User: The target is a bacterial GCN5-related N-acetyltransferase, possibly a single domain of it, and the binder is a nanobody.

Target sequence: MPLTWREATAADLPLLAEWNHQLIRDEGHRNAMTVPELIERMQGWLRAEYQAIVFCAAGEPVAYALYRHDDESLYLRQFFVRRDRRRLGLGRAAITALRHEIWPQETRLTLDVLCGNTAGIAFWHAVGYRDYCLTLEIPPA

Starting nanobody: QVQLQESGGGLVQAGGSLRLSCAASGSISPGNIMGWYRQAPGKQREFVAISIGDFYLVAGSVKGRFTISRDNAKNTVYLQMNSLEPEDTAVYYCNVEEGDDDYWGQGTQVTVSA

This is the structural model for those sequences.
């Protein structure tokens, strides 16, 4: 089955925000935004510095990536594979498409992952990311 | 350790076809990633195609002309190359990604004459 992709349009925003809502919960983020609020945020990002790619299989959206190009690097902010399509190699295939067909070659690639997201960390290491720095916090009382 | 052996390269006229194969030996899981990359003289190695689980991805430059398939029972990946053009001339490398390990074949030359 071929994996294909396209740039996201405004028509995709409800779907992408619903997936972002699921992503927030999958990763354990402290973000309480609703789907309508996530639509508004993503629309603002896409109007400014972010781009989004929707990955498709058999004509159905199955994953998305949201990223921006900084001066020295390409930052991947969100990457989500539809929950019923996981463990089929789709995540690795989508990252391969990004690295080889969509993103500029020879560019430093970066992302953030929560320390408690051990499955996510393992996935990113497997696709070639390595640890660079830690963000540390003193939580509010 | 995994060893890869490519075969099926050669000289072909423009418009012709070739089928590359790559057999993997050694201990390899069925969920690995198998694929093809190519390198033309003076250029960087570029992605051609991969097979992962039920999915495949083919580079835009060869979409519609090249098809990837695999036989998991034989640990073999194939690249069917149709409508070949001189720009397809390169050394074609088989690649297998097994967990954190990345294996490459010796390469097989494909030369497409005008």
């Amino acid at each position: 089955m071929p994996l294909t992709w396209r740039e996201a349009t405004a028509a995709d925003l409800p779907l992408l925000a619903e997936w972002n809502h699921q992503l927030i919960r999958d990763e354990g983020h402290r973000n309480a935004m609703t789907v309508p609020e996530l639509i508004e945020r993503m629309q603002g990002w896409l109007r400014a510095e972010y781009q989004a790619i929707v990955f498709c299989a058999a004509g159905e959206p199955v994953a998305y990536a949201l990223y921006r190009h900084d001066d020295e690097s390409l930052y991947l902010r969100q990457f989500f594979v539809r929950r019923d399509r996981r463990r089929l190699g789709l995540g690795r295939a989508a990252i391969t498409a990004l690295r080889h067909e969509i993103w500029p070659q020879e560019t430093r690639l970066t992302l953030d992952v929560l320390c408690g997201n051990t499955a996510g960390i393992a996935f990113w290491h497997a696709v070639g990311y390595r640890d660079y720095c830690l963000t540390l916090e003193i939580p509010p009382a | 350790q995994v060893q890869l052996q490519e075969s099926g390269g050669g000289l072909v006229q423009a418009g012709g076809s070739l089928r590359l194969s790559c057999a993997a030996s050694g201990s390899i899981s069925p969920g690995n990633i198998m694929g093809w990359y190519r390198q033309a003289p003076g250029k960087q190695r570029e992605f051609v195609a991969i097979s992962i689980g039920d999915f495949y991805l083919v580079a835009g430059s060869v979409k519609g002309r090249f098809t990837i398939s695999r036989d998991n029972a034989k640990n073999t990946v194939y690249l069917q190359m149709n409508s070949l053009e001189p720009e397809d001339t390169a050394v074609y490398y088989c690649n297998v990604e097994e967990g954190d390990d990345d294996y490459w074949g010796q390469g097989t030359q494909v030369t497409v004459s005008a």

Where is the site?

Advisor: It covers the target's N-terminus, Met1 to Trp5, nearby Ala57, and a loop and helix running from Leu88 to Glu101. Numbering is sequential along each chain, not an antibody scheme. All structures and effects on binding here come from computation, not measurement.

The binder's CDR2 forms backbone hydrogen bonds with target Met1 and Leu3, while its Ile50, Ile52 and Leu57 lie against the helix. Binder Phe47 meets target His100 and Glu101, and Glu97 in CDR3 makes a salt bridge with target Arg92.

User: With that design as the baseline, what does trial 1, p.Gly53Asn + p.Asp54Glu + p.Phe55Tyr + p.Tyr56Thr, do?

Advisor: It gives a better predicted binder, which becomes the baseline. Gly53 only grazes target Leu88, whereas Asn53 rests against it and hydrogen bonds to its backbone. Glu54 and Thr56 preserve the backbone pairing with the target's N-terminus, although positions 52, 55 and 56 give up some packing. The added hydrogen bond may help, but these changes cannot be credited separately.

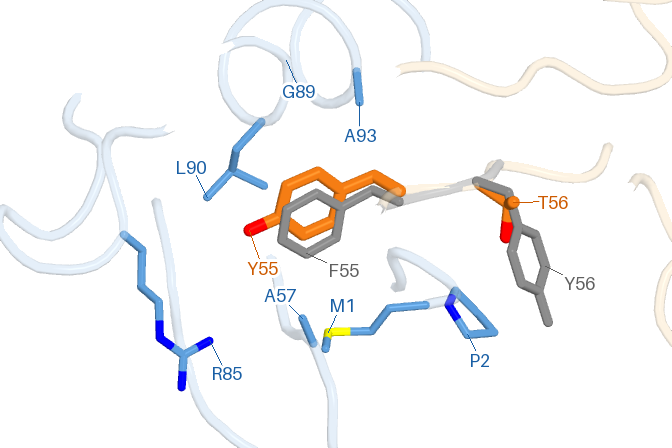
Binder p.Phe55Tyr and p.Tyr56Thr near target Met1, Ala57 and Leu90, with old side chains gray, new ones orange and target residues blue. Each close-up shows one of several predicted models, with close polar atoms joined by dashes; the text goes by what most predictions agree on, which may be fewer bonds.

User: Trial 2 is p.Gly31Leu + p.Ile50Thr + p.Asn53His + p.Leu57Phe. How does it compare?

Advisor: Predicted affinity is lower, so the baseline stays. The smaller, polar Thr50 loses isoleucine's contact with target Thr96, and His53 lacks the hydrogen bond to target Leu88. Phe57 additionally reaches target Glu101 and Leu31 brushes target Leu88 and Gly89, but those gains apparently do not compensate.

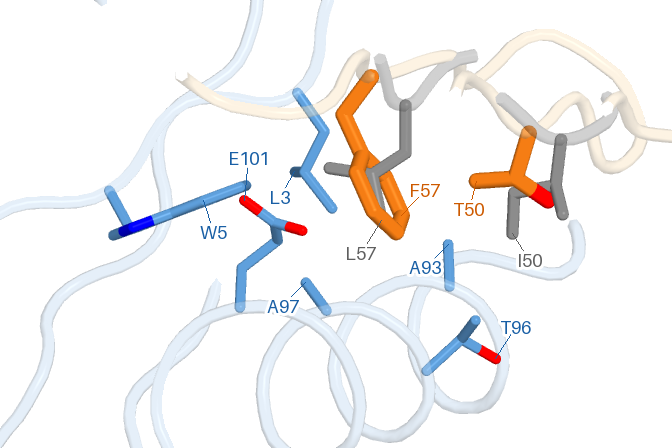
Binder p.Leu57Phe and p.Ile50Thr beside target Trp5, Thr96, Ala97 and Glu101.

User: What about p.Asp100Ser in trial 3?

Advisor: Predicted affinity is essentially unchanged, and the baseline stands. Asp100 in CDR3 only skims target His125 and Ala126, and serine makes no lasting contact. The carboxylate seems to contribute little at this edge of the site.

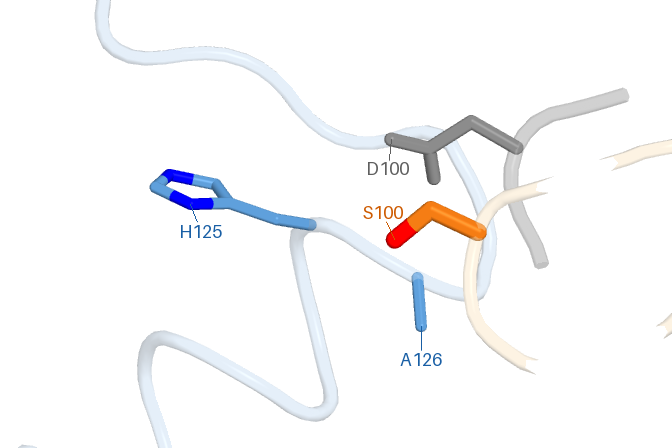
Binder p.Asp100Ser near target His125 and Ala126.

User: Trial 4 combines p.Ile50Asn + p.Tyr55Phe + p.Thr56Leu + p.Asp100Tyr. What happens?

Advisor: This is a much poorer predicted binder and is set aside. It cannot be placed reliably on the target, so its contacts are unknown. Polar asparagine may suit the spot against target Thr96 less well than isoleucine, but the other changes could also be responsible.

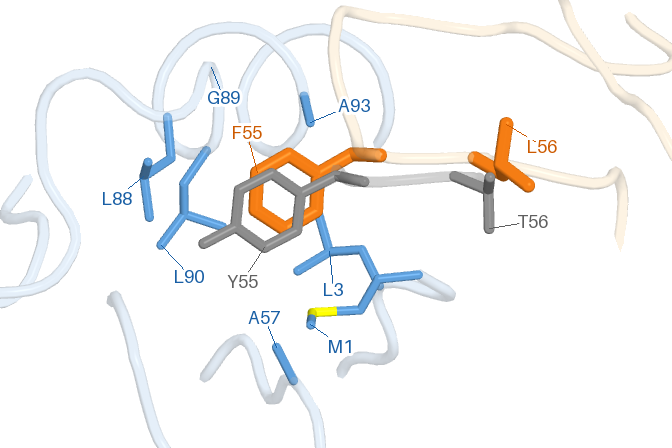
Binder p.Tyr55Phe and p.Thr56Leu with target Met1, Leu3, Ala57 and Leu90.

User: And trial 5, p.Ile28Val + p.Gly31Ser + p.Asp100Ala?

Advisor: The combination is computed to be favorable and becomes the baseline. Positions 28 and 31 in CDR1 make no steady contact before or after, and Ala100 skims target His125 and Ala126 as aspartate does. Elsewhere, the backbone of binder Gly99 gains a hydrogen bond to target Arg92, while binder Ile33 loses contact with that arginine. CDR3 may settle more favorably, though no single change is isolated.

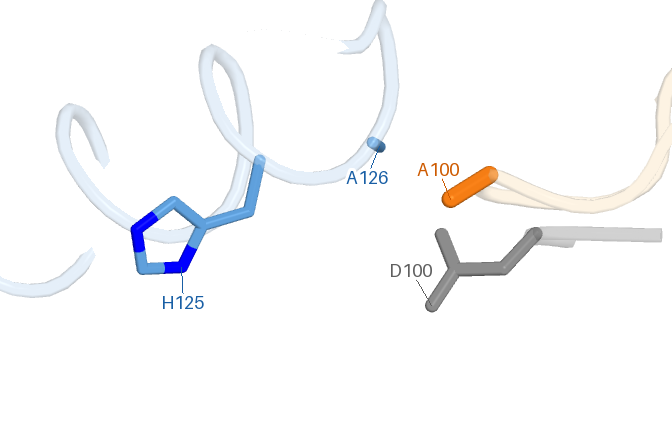
Binder p.Asp100Ala near target His125 and Ala126.

User: How does trial 6 fare, with p.Ile52Asp + p.Tyr55Leu + p.Thr56Met + p.Leu57Phe?

Advisor: It is expected to reduce affinity sharply and is not kept. No dependable binding arrangement emerges. In the baseline, Ile52 lies against target Gly89 and Arg92, and Tyr55 against target Leu88 and Leu90. Burying an aspartate and removing the aromatic ring could both be costly, even with an arginine nearby.

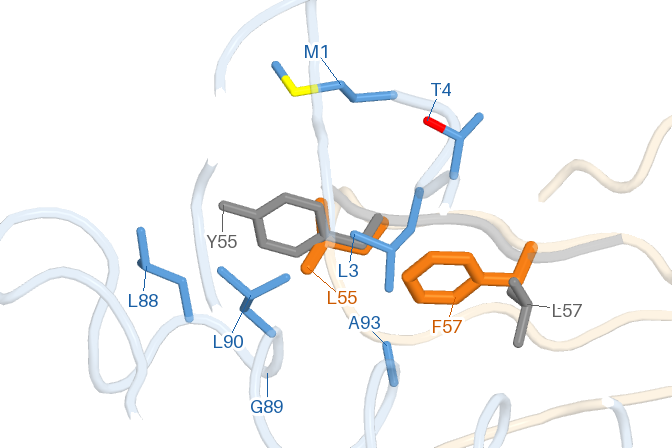
Binder p.Tyr55Leu and p.Leu57Phe, overlaid on the baseline pose, near target Leu3, Leu88, Leu90 and Ala93.

User: Trial 7 tries p.Ile52Met + p.Asn53Lys + p.Tyr55Pro + p.Gly99Trp. What is the result?

Advisor: Predicted affinity is far lower, leaving the baseline in place. The variant's position on the target is uncertain, so any explanation is inference. Lysine removes the amide that bonds to target Leu88, proline constrains the backbone beside the pairing with target Met1, and tryptophan could crowd target Arg92.

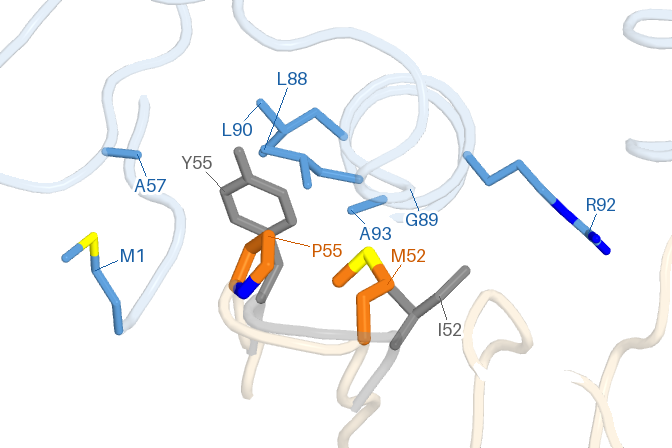
Binder p.Tyr55Pro and p.Ile52Met among target Met1, Leu88, Leu90 and Arg92.

User: What does p.Pro30Ala do in trial 8?

Advisor: The change is computed to be unfavorable and is dropped. Neither residue at this CDR1 position steadily touches the target, and binder Ile33 and Tyr55 actually gain contact with target Arg92 and Ala57, respectively. The contacts do not explain the result; proline's rigidity may help shape the loop.

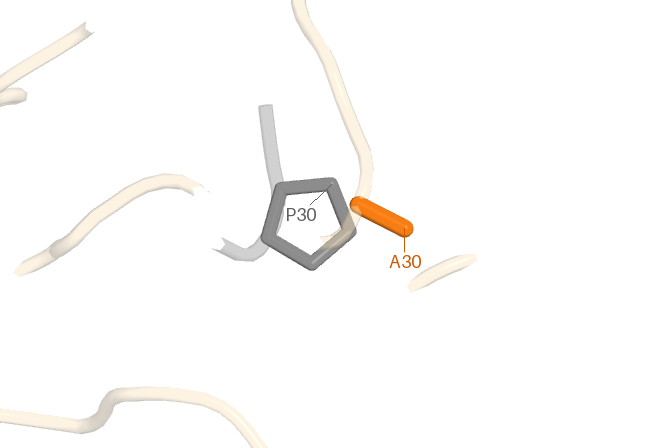
Binder p.Pro30Ala, with no target residue close enough to draw.

User: And p.Glu54Phe in trial 9?

Advisor: It is neutral for predicted affinity, so Glu54 stays. Both residues make the same backbone hydrogen bond with target Met1. That bond needs no particular side chain, which probably explains why an acid and an aromatic ring do equally well.

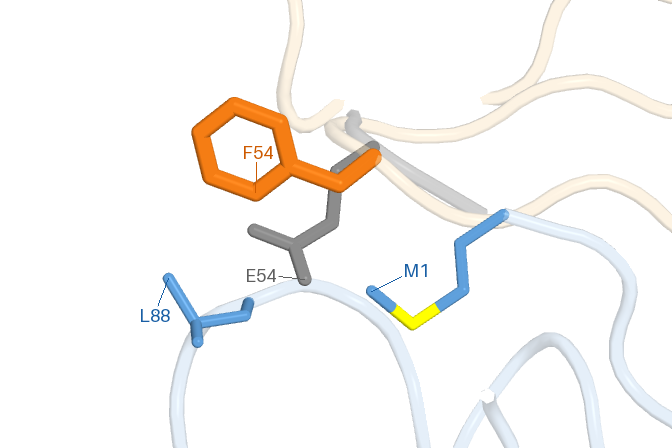
Binder p.Glu54Phe beside target Met1 and Leu88.

User: Trial 10 is p.Ile50Pro + p.Asn53Asp + p.Glu54Ile. How does it do?

Advisor: It makes a far poorer predicted binder and is discarded. Ile50 sits against target Ala93 and Thr96, but proline only brushes Thr96. Asp53 loses the hydrogen bond to target Leu88, plausibly because it lacks asparagine's donor group, while Ile54 keeps the backbone bond to target Met1. Target Arg92 gains contacts with binder Ser31 and Ile33 but loses its salt bridge to Glu97 and hydrogen bond to Gly99, suggesting a wider disturbance.

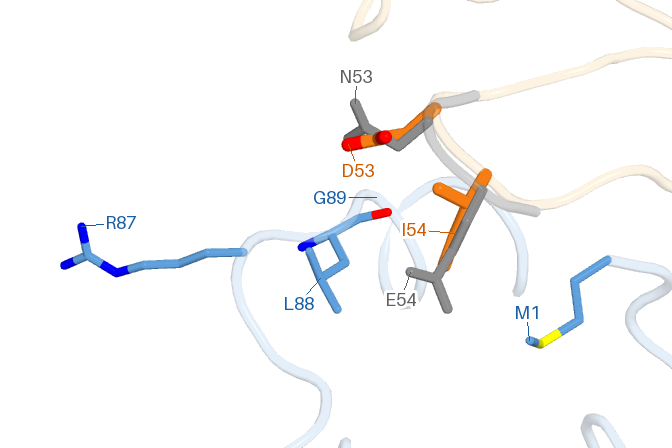
Binder p.Asn53Asp and p.Glu54Ile near target Met1, Arg87 and Leu88.

User: What comes of p.Ala100Tyr in trial 11?

Advisor: It is expected to reduce affinity, so Ala100 remains. Tyrosine settles against target His125 and Ala126, which alanine merely skims, but binder Gly99 loses its hydrogen bond to target Arg92. Accommodating the ring may shift CDR3 at a cost the extra packing does not repay.

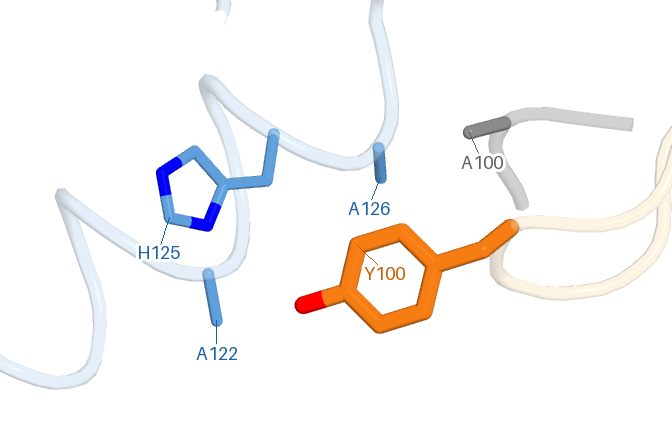
Binder p.Ala100Tyr beside target Ala122, His125 and Ala126.

User: Trial 12 is p.Asn32Asp. What is the prediction?

Advisor: This change is expected to enhance affinity and joins the baseline. Neither residue has a steady target contact. Neighboring Ile33 regains its contact with target Arg92, but it also does so in the unfavorable trial 8, so that is an incomplete explanation. The added negative charge might attract the target's arginines from a distance.

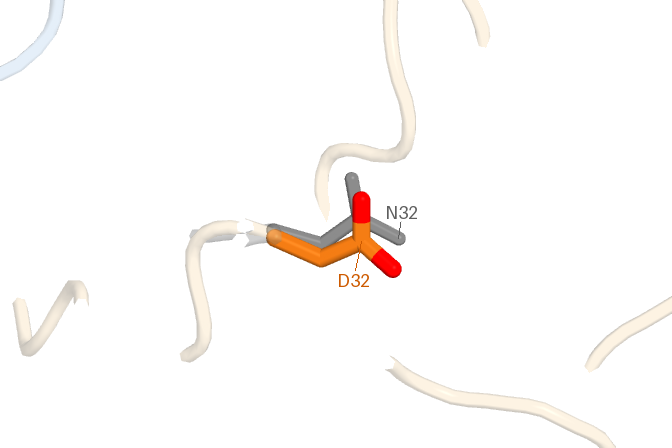
Binder p.Asn32Asp, with no target residue near enough to show.

User: And trial 13, p.Ser31Asn?

Advisor: Predicted affinity is about the same, and Ser31 is retained. Neither small polar side chain engages the target consistently, so the swap has little to gain or lose.

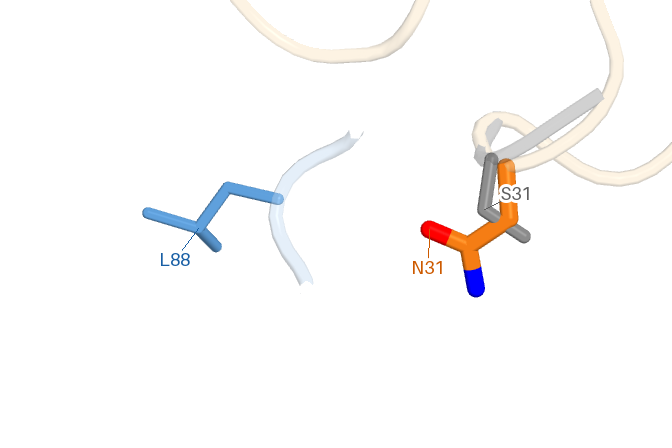
Binder p.Ser31Asn near target Leu88.

User: How about p.Tyr55Phe + p.Thr56Asp + p.Gly99Leu in trial 14?

Advisor: The result is a poorer predicted binder, so the baseline holds. Phe55 keeps tyrosine's contacts with target Met1 and Leu90 and adds Ala57 and Leu88. Asp56 preserves the backbone pairing. Leu99, however, only grazes target Arg92 and Ala126 and lacks glycine's hydrogen bond to the arginine. That loss is a plausible cause, though it is not isolated.

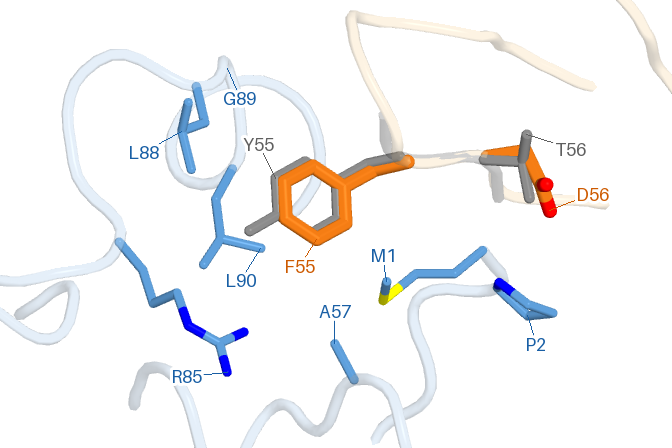
Binder p.Tyr55Phe and p.Thr56Asp among target Met1, Ala57, Leu88 and Leu90.

User: What does trial 15, p.Leu57Lys, do?

Advisor: Predicted affinity is much lower, and the change is rejected. Binder Leu57 lies against Thr96 and Ala97 on the target helix, whereas the lysine variant has no reliable placement. This change stands alone, so it is strong evidence for the position's importance. The likely cost is forcing a charge onto a largely nonpolar patch.

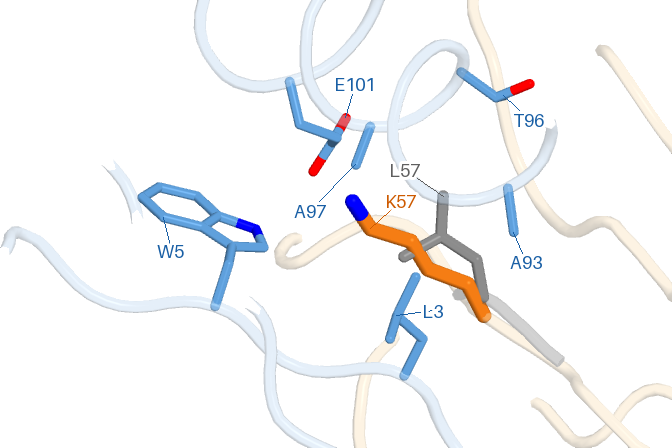
Binder p.Leu57Lys, overlaid on the baseline pose, near target Trp5, Thr96 and Ala97.

User: Trial 16 has p.Thr56Val + p.Leu57Lys + p.Ala59Gln + p.Gly99Asn. How does it compare?

Advisor: It is computed to be strongly unfavorable and is not adopted. Again the complex is too uncertain to read. Lys57 alone is enough for such a drop, so little can be learned about replacing Thr56, Gly99 or Ala59, which lightly touches target Glu101 in the baseline.

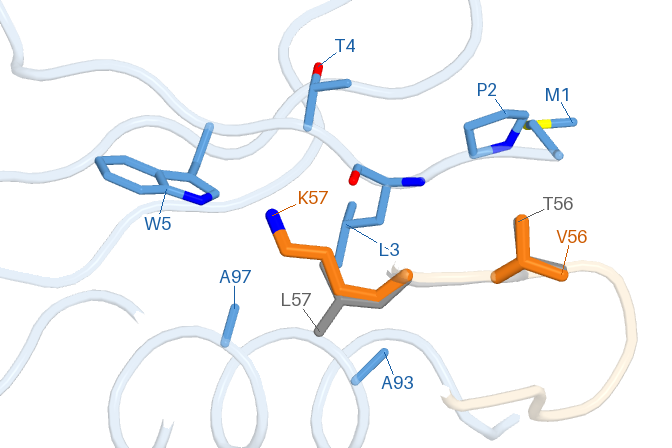
Binder p.Leu57Lys and p.Thr56Val, overlaid on the baseline pose, near target Met1, Leu3, Trp5 and Ala97.

User: And p.Tyr55Gln + p.Thr56Arg + p.Gly99Trp in trial 17?

Advisor: Predicted affinity is far lower, so the baseline is unchanged. No trustworthy pose is found. Glutamine removes the ring lying against target Met1 and Leu90, arginine adds charge beside the backbone pairing, and tryptophan may obstruct target Arg92. Any of these could contribute.

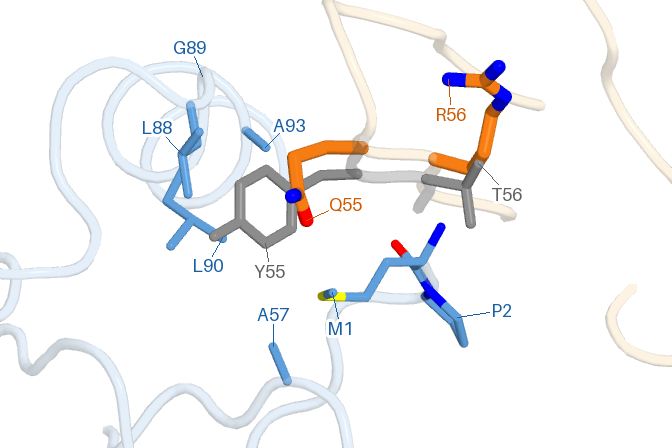
Binder p.Tyr55Gln and p.Thr56Arg near target Met1, Pro2, Ala57 and Leu90.

User: Which design is best overall?

Advisor: The one from trial 12, a far better predicted binder than the start, with a confidently modelled interface. It carries p.Ile28Val + p.Gly31Ser + p.Asn32Asp + p.Gly53Asn + p.Asp54Glu + p.Phe55Tyr + p.Tyr56Thr + p.Asp100Ala.

Final nanobody: QVQLQESGGGLVQAGGSLRLSCAASGSVSPSDIMGWYRQAPGKQREFVAISINEYTLVAGSVKGRFTISRDNAKNTVYLQMNSLEPEDTAVYYCNVEEGADDYWGQGTQVTVSA

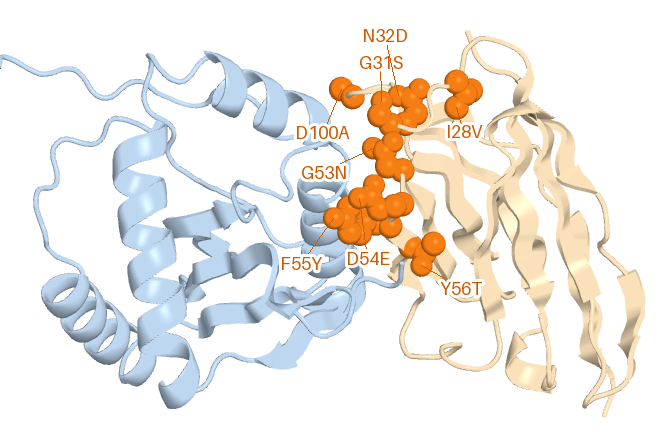
The whole final complex, with the target pale blue, the binder pale orange and side chains differing from the start as orange spheres.

User: What does this target want from a binder?

Advisor: The predictions favor nonpolar side chains along the target helix: binder Leu57 against Thr96 and Ala97, supported by Phe47, Ile50 and Ile52. Near the target's N-terminus, they favor an aromatic ring at binder position 55 and asparagine at 53 to bond with target Leu88. Positions 54 and 56 pair through their backbones and appear less particular about side chains. Around target Arg92, the favored arrangement has binder Glu97 for the salt bridge, Gly99 for the backbone hydrogen bond and a small residue at 100. In CDR1, Pro30 and Asp32 are preferred despite making no steady contact.

The clearest things to avoid are lysine at 57, tyrosine at 100 and alanine at 30. Polar residues or proline at 50, aspartate at 52, nonaromatic residues at 55 and replacements for Asn53 or Gly99 also look risky, though that evidence comes only from combined changes.